# Substitutions in an antibody Fv against a bacterial iron-only hydrogenase system regulator

Target, the iron-only hydrogenase system regulator: MKPKKMHSVVGIHIPNRFNQAPGVQKILTEYGCSIKTRLGLHETNKEYCAINGLILLEMFGPENDMKEMIAKLKALDAGIDVQQMIFKYKG

Starting Fv, numbered sequentially along each chain: VH: EVQLQESGPSLVKPSQTLSLTCSVTGDSVTNDFWSWIRKFPGNKLEYMGYIIFDDEARYHPSLKSRISITRDTSKNQYYLQLNSVTTEDTATYYCASFLGDVWGAGTTVTVSS VL: DIVLTQSPATLSVTPGDSVSLSCRASQSVEDQLHWYQQKSHESPRLLIKYEDILDSGIPSRFSGSGSGTDFTLSINSVETEDFGMYFCQQPYIGRATFGGGTKLEIK

The two are predicted to dock like this:
Amino acid sequence: MKPKKMHSVVGIHIPNRFNQAPGVQKILTEYGCSIKTRLGLHETNKEYCAINGLILLEMFGPENDMKEMIAKLKALDAGIDVQQMIFKYKG
Amino acid sequence: EVQLQESGPSLVKPSQTLSLTCSVTGDSVTNDFWSWIRKFPGNKLEYMGYIIFDDEARYHPSLKSRISITRDTSKNQYYLQLNSVTTEDTATYYCASFLGDVWGAGTTVTVSS
Amino acid sequence: DIVLTQSPATLSVTPGDSVSLSCRASQSVEDQLHWYQQKSHESPRLLIKYEDILDSGIPSRFSGSGSGTDFTLSINSVETEDFGMYFCQQPYIGRATFGGGTKLEIK
Repeated sequence: MKPKKMHSVVGIHIPNRFNQAPGVQKILTEYGCSIKTRLGLHETNKEYCAINGLILLEMFGPENDMKEMIAKLKALDAGIDVQQMIFKYKG
Repeated sequence: EVQLQESGPSLVKPSQTLSLTCSVTGDSVTNDFWSWIRKFPGNKLEYMGYIIFDDEARYHPSLKSRISITRDTSKNQYYLQLNSVTTEDTATYYCASFLGDVWGAGTTVTVSS
Repeated sequence: DIVLTQSPATLSVTPGDSVSLSCRASQSVEDQLHWYQQKSHESPRLLIKYEDILDSGIPSRFSGSGSGTDFTLSINSVETEDFGMYFCQQPYIGRATFGGGTKLEIK
């Protein structure tokens, strides 16, 4: 059976990006063929650089790849929050 | 093709440490997360824990005081240590990929005097 | 502490029958529910991942359905090679658990 392709937006909140970002980046590289766009965000000000971060991904590819990526991201640390918005059209 | 094989003692005395090895072929032990799972007499499965990148591991809370999962990149192996075993730790122990698509054949360990 | 309760504990059928095996979670696991088969003296074999995705090489007579807390593994036209134990598993970080299993046996 050929895998169903889907178009989605995935948000990844990383509570401690200094400790967790290397593992997250390695996972995103593994699934890089399904990632069309990525954006990294974090807050800074004069008194501190925020240790949390947000990554936004535009993804297109097999449904299984997205589920595997999300499962591994969650497995790195219970504090990593991953949310997915799935679009019903073919991208 | 990724293959996994457990090795270690088949008999361990109570209060000792159980030490098992999983040999990985067909992939680098650094390229994935790797799990230990055991099956008790009576067909009950327990997910013990897994190792992720940078030699960090995640453990089931019921075991966290006495379990250790480590790896050796140069040998392409990862390991289970279970301290202070009792007869309740008698089981068949499996290594497996994190996603569960590859399993070793399993090794039966009996904890007995 | 997510408990997975499988029912029935044993299911006796004749080859050619169609069957459904149930797995109920004590709290929502969304679509994070996997099904394994284990035959005597063999290692577990992944059948269904993420509720309804067949693993590579698994026959199409197997299918998964459900969501949240109630999940079903269906086998259309059971074959003699299908007898054995079936386990559901949720992979929730730090607390992954298996169900108690359903034994599928010949009537």

Nothing here is measured in a lab: the structures are predicted, and each effect is called from a computed score of the interface.

Mutant 1. VH F53Y and VL I53M are made on the starting Fv, the first baseline. VH F53 packs against target G23, K26, I27 and L76, and VL I53 against target E63 and K67 (residues without VH or VL are the target's). The mutant is level by the score, so the baseline stays. Tyrosine keeps all but L76, while methionine trades E63 for N64. Both side chains seem tolerated, probably because they preserve size and a largely nonpolar surface.

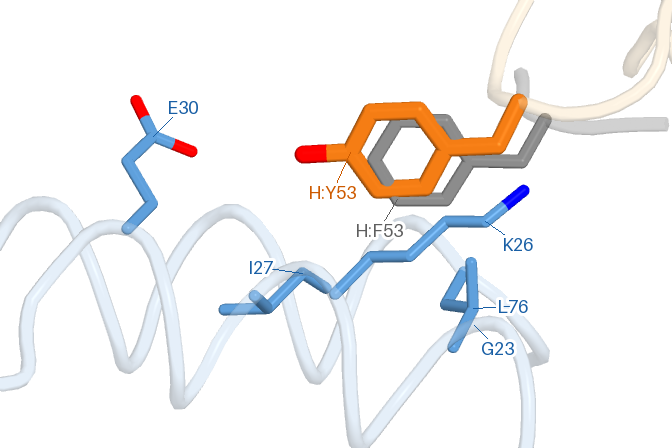
VH F53Y near G23, K26, I27 and L76, with the old side chain gray, the new one orange and target residues blue. Dashes in these pictures mark polar contacts in a single prediction; the text follows the consensus of the predictions, so the two can differ.

Mutant 2. VH D32E lengthens a salt-bridge partner of K72, and VH Y50I replaces a ring that rests on A75 and hydrogen-bonds to its backbone. The modelled interaction gets much weaker. Glutamate still pairs with K72 but lies near the like-charged E30, and isoleucine makes no lasting contact. Charge repulsion, the missing hydrogen bond or both could be responsible.

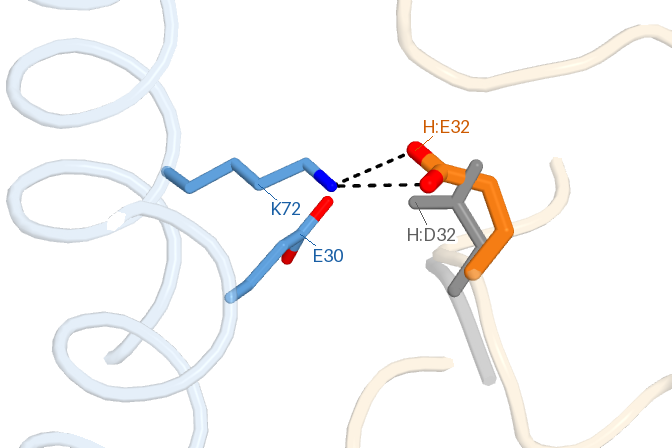
VH D32E with target E30 and K72.

Mutant 3. This mutant combines VH F98V, VL K49Q and VL I93Q. VH F98 lies against K72 and A75, VL K49 hydrogen-bonds to N64 and pairs with E68, and VL I93 touches K74, A75, D77 and A78. It is predicted to bind far worse. The model cannot place it reliably, so its contacts are unknown. Removing a ring, a charge and a hydrophobic side chain together may cost too much.

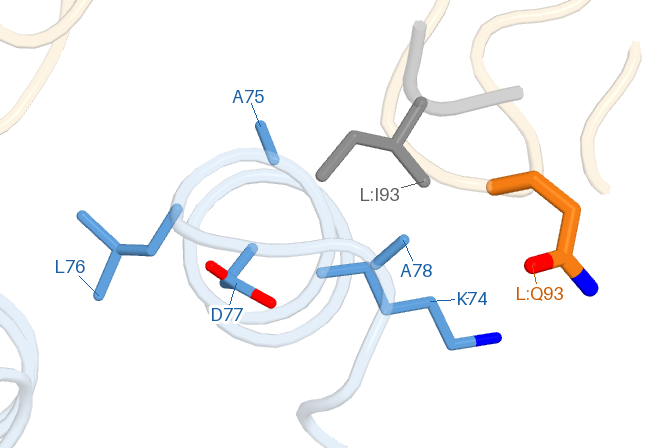
VL I93Q, overlaid on the baseline's pose, with target K74 to A78.

Mutant 4. VH F53I removes the ring lying across G23, K26, I27 and L76, while VL I53L reshapes the side chain against E63 and K67. The result is a poorer predicted binder. Leucine keeps both contacts, but the new isoleucine reaches only K26. This suggests that hydrophobicity is not enough at VH 53, where a broad ring can span the helix surface.

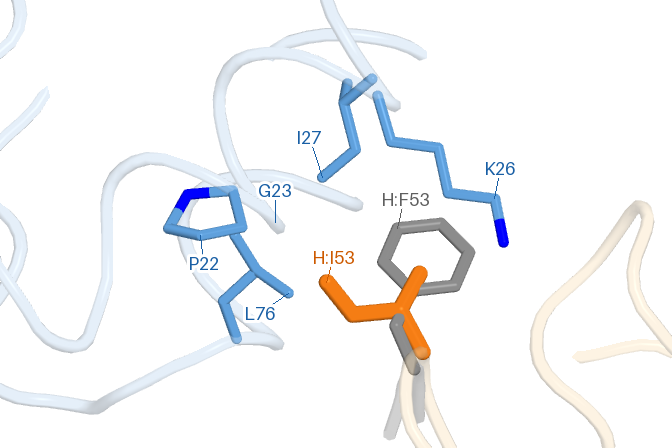
VH F53I with target P22, G23, K26, I27 and L76.

Mutant 5. VH D32G removes the carboxylate paired with K72, and VL I93T shortens the side chain touching K74, A75, D77 and A78. The pair is inferior by the score. Glycine has no stable contact, threonine retains only A78, and the VH R58 salt bridge to D77 also disappears. Lost charge pairing and thinner packing probably both matter.

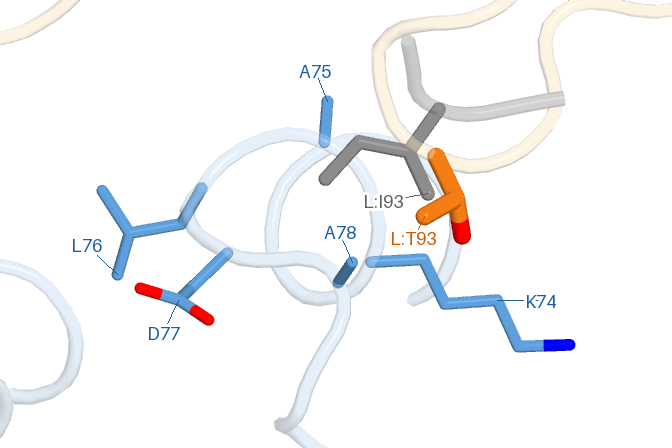
VL I93T beside target K74 to A78.

Mutant 6. The substitutions are VH D32P, VH F98V and VL E30D. VH D32 pairs with K72, VH F98 covers K72 and A75, and VL E30 has no persistent target contact. The mutant is expected to be a much weaker binder. No trustworthy pose emerges, so any explanation is tentative, but two partners of K72 change at once and proline may distort CDR-H1.

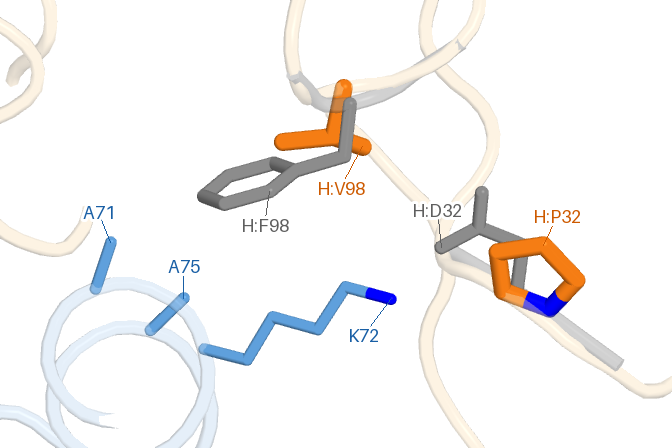
VH F98V and VH D32P, superimposed on the baseline's pose, with target A71, K72 and A75.

Mutant 7. VH D32H and VL D31N replace the salt-bridge partners of K72 and K67, and VL I93Y puts a ring where isoleucine meets K74, A75, D77 and A78. The modelled interaction gets weaker. Histidine loses steady contact, asparagine only grazes K67, and tyrosine keeps just A78. These lysines appear to prefer a negative charge opposite them, although the lost packing could also contribute.

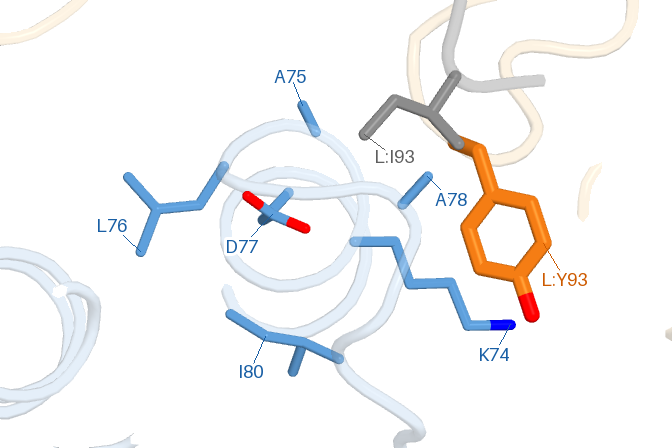
VL I93Y with target K74 to A78 and I80.

Mutant 8. VH F98Y and VH L99Y alter neighbors in CDR-H3. VH F98 contacts K72 and A75, and VH L99 contacts E68 and K72. This mutant is predicted to bind worse. VH Y98 keeps only A75, while VH Y99 retains its packing and adds hydrogen bonds to target Y31 and the E68 backbone. The contacts do not clearly explain the decline, though burying hydroxyls can cost more than their hydrogen bonds return.

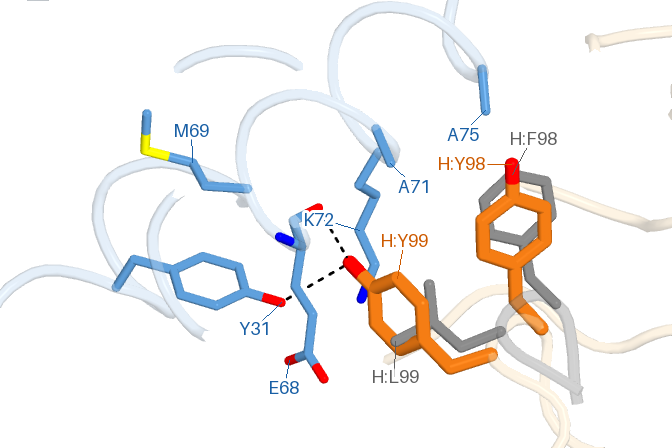
VH L99Y and VH F98Y with target Y31, E68, A71, K72 and A75.

Mutant 9. VH F53W, VH R58L and VL Y50L come together. VH F53 covers G23, K26, I27 and L76, VH R58 hydrogen-bonds to the L76 backbone and pairs with D77, and VL Y50 lies on K67, E68 and A71. The mutant is far inferior by the score. Tryptophan and VL L50 preserve their packing partners, and K67 even gains a backbone hydrogen bond and salt bridges from VL. VH L58, however, merely brushes A75. Losing arginine's two polar links is a plausible cause, though VL K49 also loses its bond to N64.

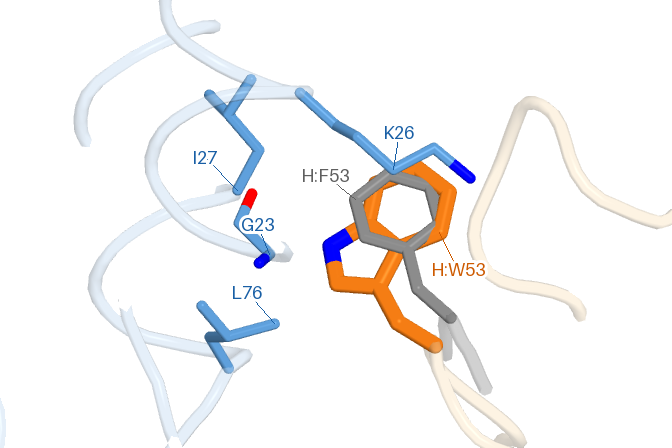
VH F53W against target G23, K26, I27 and L76.

Mutant 10. VL Q32L and VL P91L place leucines at two positions with no persistent target contact. The mutant is predicted to bind better and becomes the baseline, carrying both substitutions forward. VL L32 packs against K74, VL L91 meets A71, and VL Y92 now touches K74 too. Alanine's methyl and lysine's hydrocarbon stem suit nonpolar partners, and covering them probably outweighs a few contacts lost elsewhere, including VH F53 with L76.

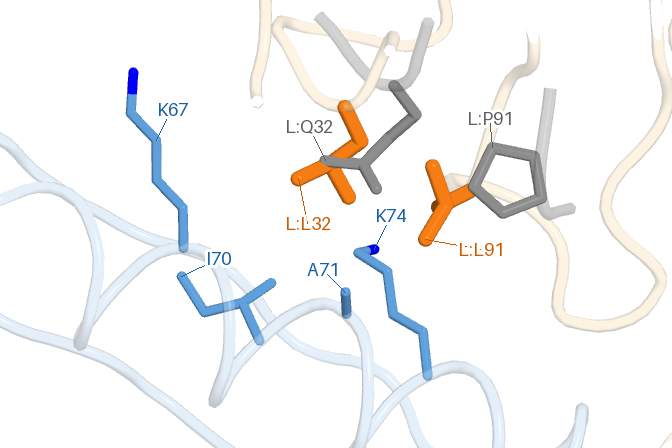
VL Q32L and VL P91L with target K67, I70, A71 and K74.

Mutant 11. VL Y50R, VL L91E and VL Y92E introduce three charges. In the baseline, VL Y50 contacts K67 and E68, VL L91 contacts A71, and VL Y92 contacts K74. The mutant is expected to be a weaker binder. Arginine keeps only K67, VL E91 hardly reaches A71, and VL E92 has no lasting contact. Despite its charged residues, this target surface seems to favor nonpolar packing.

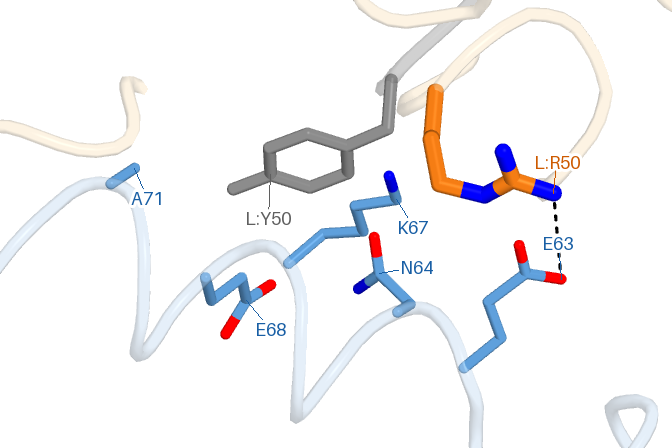
VL Y50R with target E63, N64, K67, E68 and A71.

Mutant 12. VH F53Y is paired with VL R95T. VH F53 now touches G23, K26 and I27, while VL R95 has no stable target contact. Predicted binding is essentially unchanged, and the baseline stays. Tyrosine keeps all three contacts and adds L76, while threonine makes none. As in mutant 1, the two rings look interchangeable.

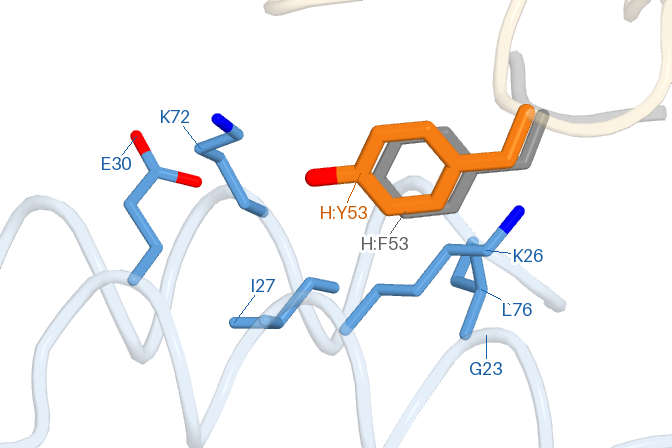
VH F53Y with target G23, K26, I27, E30, K72 and L76.

Mutant 13. The substitutions are VH D55G, VL G94T and VL A96V. VL G94 skims K74 and A75, and the other two residues have no steady target contact. The modelled interaction gets stronger, and all three enter the baseline. VL T94 packs against A75, D77 and A78, and VH N31 gains a hydrogen bond to K26. Threonine plausibly fills space that glycine leaves open at the helix end. VH G55 and VL V96 remain out of contact but could help by shaping their loops.

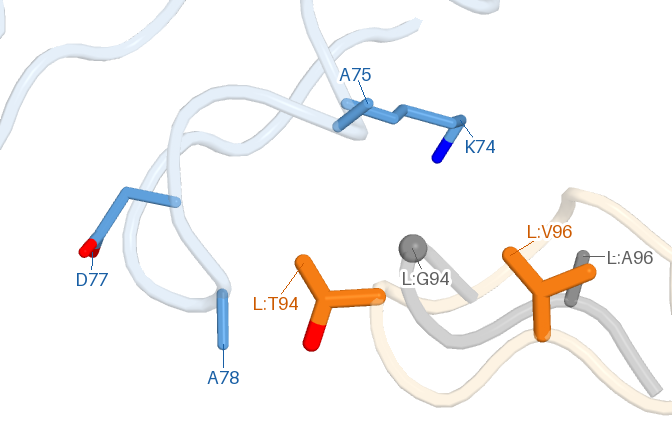
VL G94T and VL A96V with target K74, A75, D77 and A78.

Mutant 14. VH F33I, VH F53R and VL L32W are combined. VH F33 covers K72, A75 and L76, VH F53 covers G23, K26 and I27, and VL L32 meets K74. The result is a far poorer predicted binder. Isoleucine retains only K72. Arginine keeps K26 and pairs with E30 but approaches the positive K72, while tryptophan lies on K67, I70 and A71 instead of K74. The new contacts apparently cannot make up for losing two rings from the hydrophobic patch.

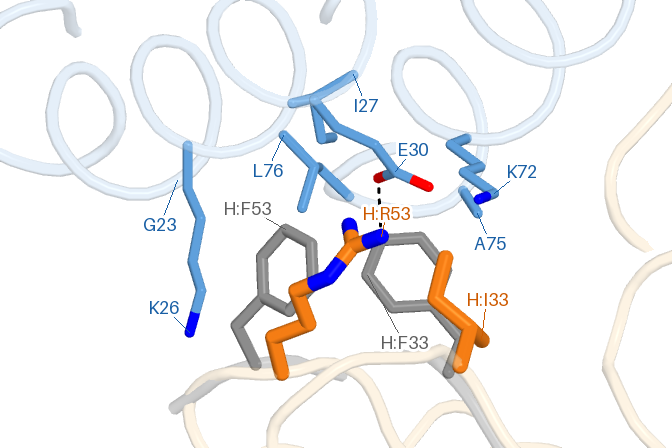
VH F53R and VH F33I with target G23, K26, I27, E30, K72, A75 and L76.

Mutant 15. VH I52H, VH F53V and VH D54Q alter CDR-H2. VH I52 touches Q20 and L76, VH F53 touches G23, K26 and I27, and VH D54 hydrogen-bonds to Q20. The mutant is inferior by the score. Histidine keeps only L76, valine misses I27, and glutamine trades the hydrogen bond for packing on P22 and G23. A smaller residue at VH 53 may again be costly, as may the lost links to Q20.

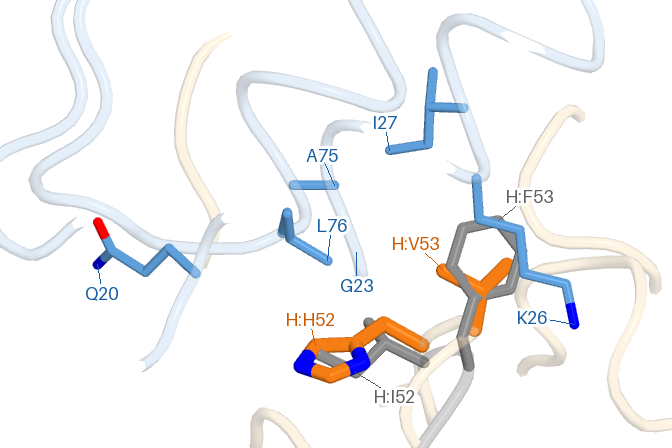
VH F53V and VH I52H with target Q20, G23, K26, I27, A75 and L76.

Mutant 16. This mutant carries VH T30P, VH L99F and VL Y92E. VH T30 grazes K26, VH L99 packs against E68 and K72, and VL Y92 rests on K74. It is predicted to bind worse. Proline still grazes K26, phenylalanine adds A71, and glutamate forms a salt bridge with K74. However, VL L32 leaves K74, VL K49 loses N64 and VL T94 loses D77. Together with mutants 8 and 11, this hints that VH 99 disfavors rings and that K74 prefers packing to charge pairing.

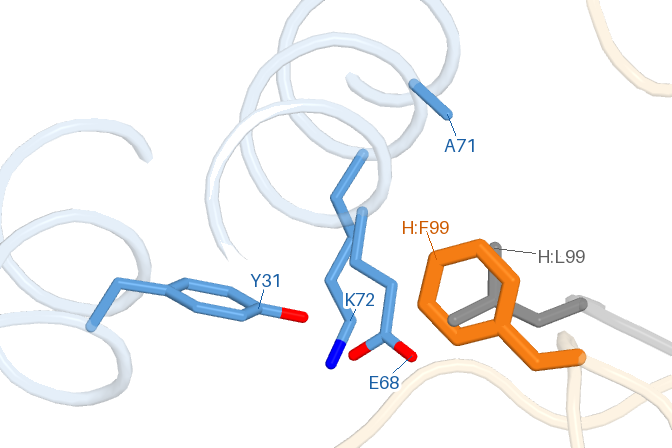
VH L99F with target Y31, E68, A71 and K72.

The best design is mutant 13, which carries VH D55G and VL Q32L, P91L, G94T and A96V. Its interface is modelled with confidence, and it is predicted to bind far better than the starting Fv.

Final sequence: VH: EVQLQESGPSLVKPSQTLSLTCSVTGDSVTNDFWSWIRKFPGNKLEYMGYIIFDGEARYHPSLKSRISITRDTSKNQYYLQLNSVTTEDTATYYCASFLGDVWGAGTTVTVSS VL: DIVLTQSPATLSVTPGDSVSLSCRASQSVEDLLHWYQQKSHESPRLLIKYEDILDSGIPSRFSGSGSGTDFTLSINSVETEDFGMYFCQQLYITRVTFGGGTKLEIK

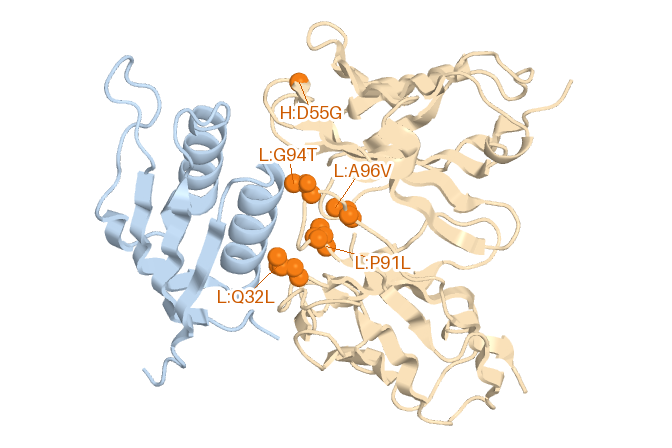
The final complex, with the target pale blue, the Fv pale orange and side chains that differ from the start as orange spheres.

Every mutant changes several residues, so preferences at single positions are inferences. The predictions favor nonpolar cover along the target helix running from E63 to L76: phenylalanines at VH 33 and VH 98 over A75, leucine at VH 99 by E68 and K72, tyrosine at VL 50 on K67 and E68, and VL L32 and VL Y92 against K74. Leucine suits VL 91, and threonine at VL 94 covers A75, D77 and A78. On the neighboring helix, G23, K26 and I27 call for phenylalanine or tyrosine at VH 53.

Around this packing, the predictions favor keeping the polar links: VH D32 to K72, VL D31 to K67, VH R58 to D77 and the L76 backbone, VH Y50 to the A75 backbone, VL K49 to N64, and VH D54 to Q20. They disfavor shrinking the central rings, replacing those aspartates, enlarging VH L99, and trading packed side chains for charged ones, even when a new salt bridge forms.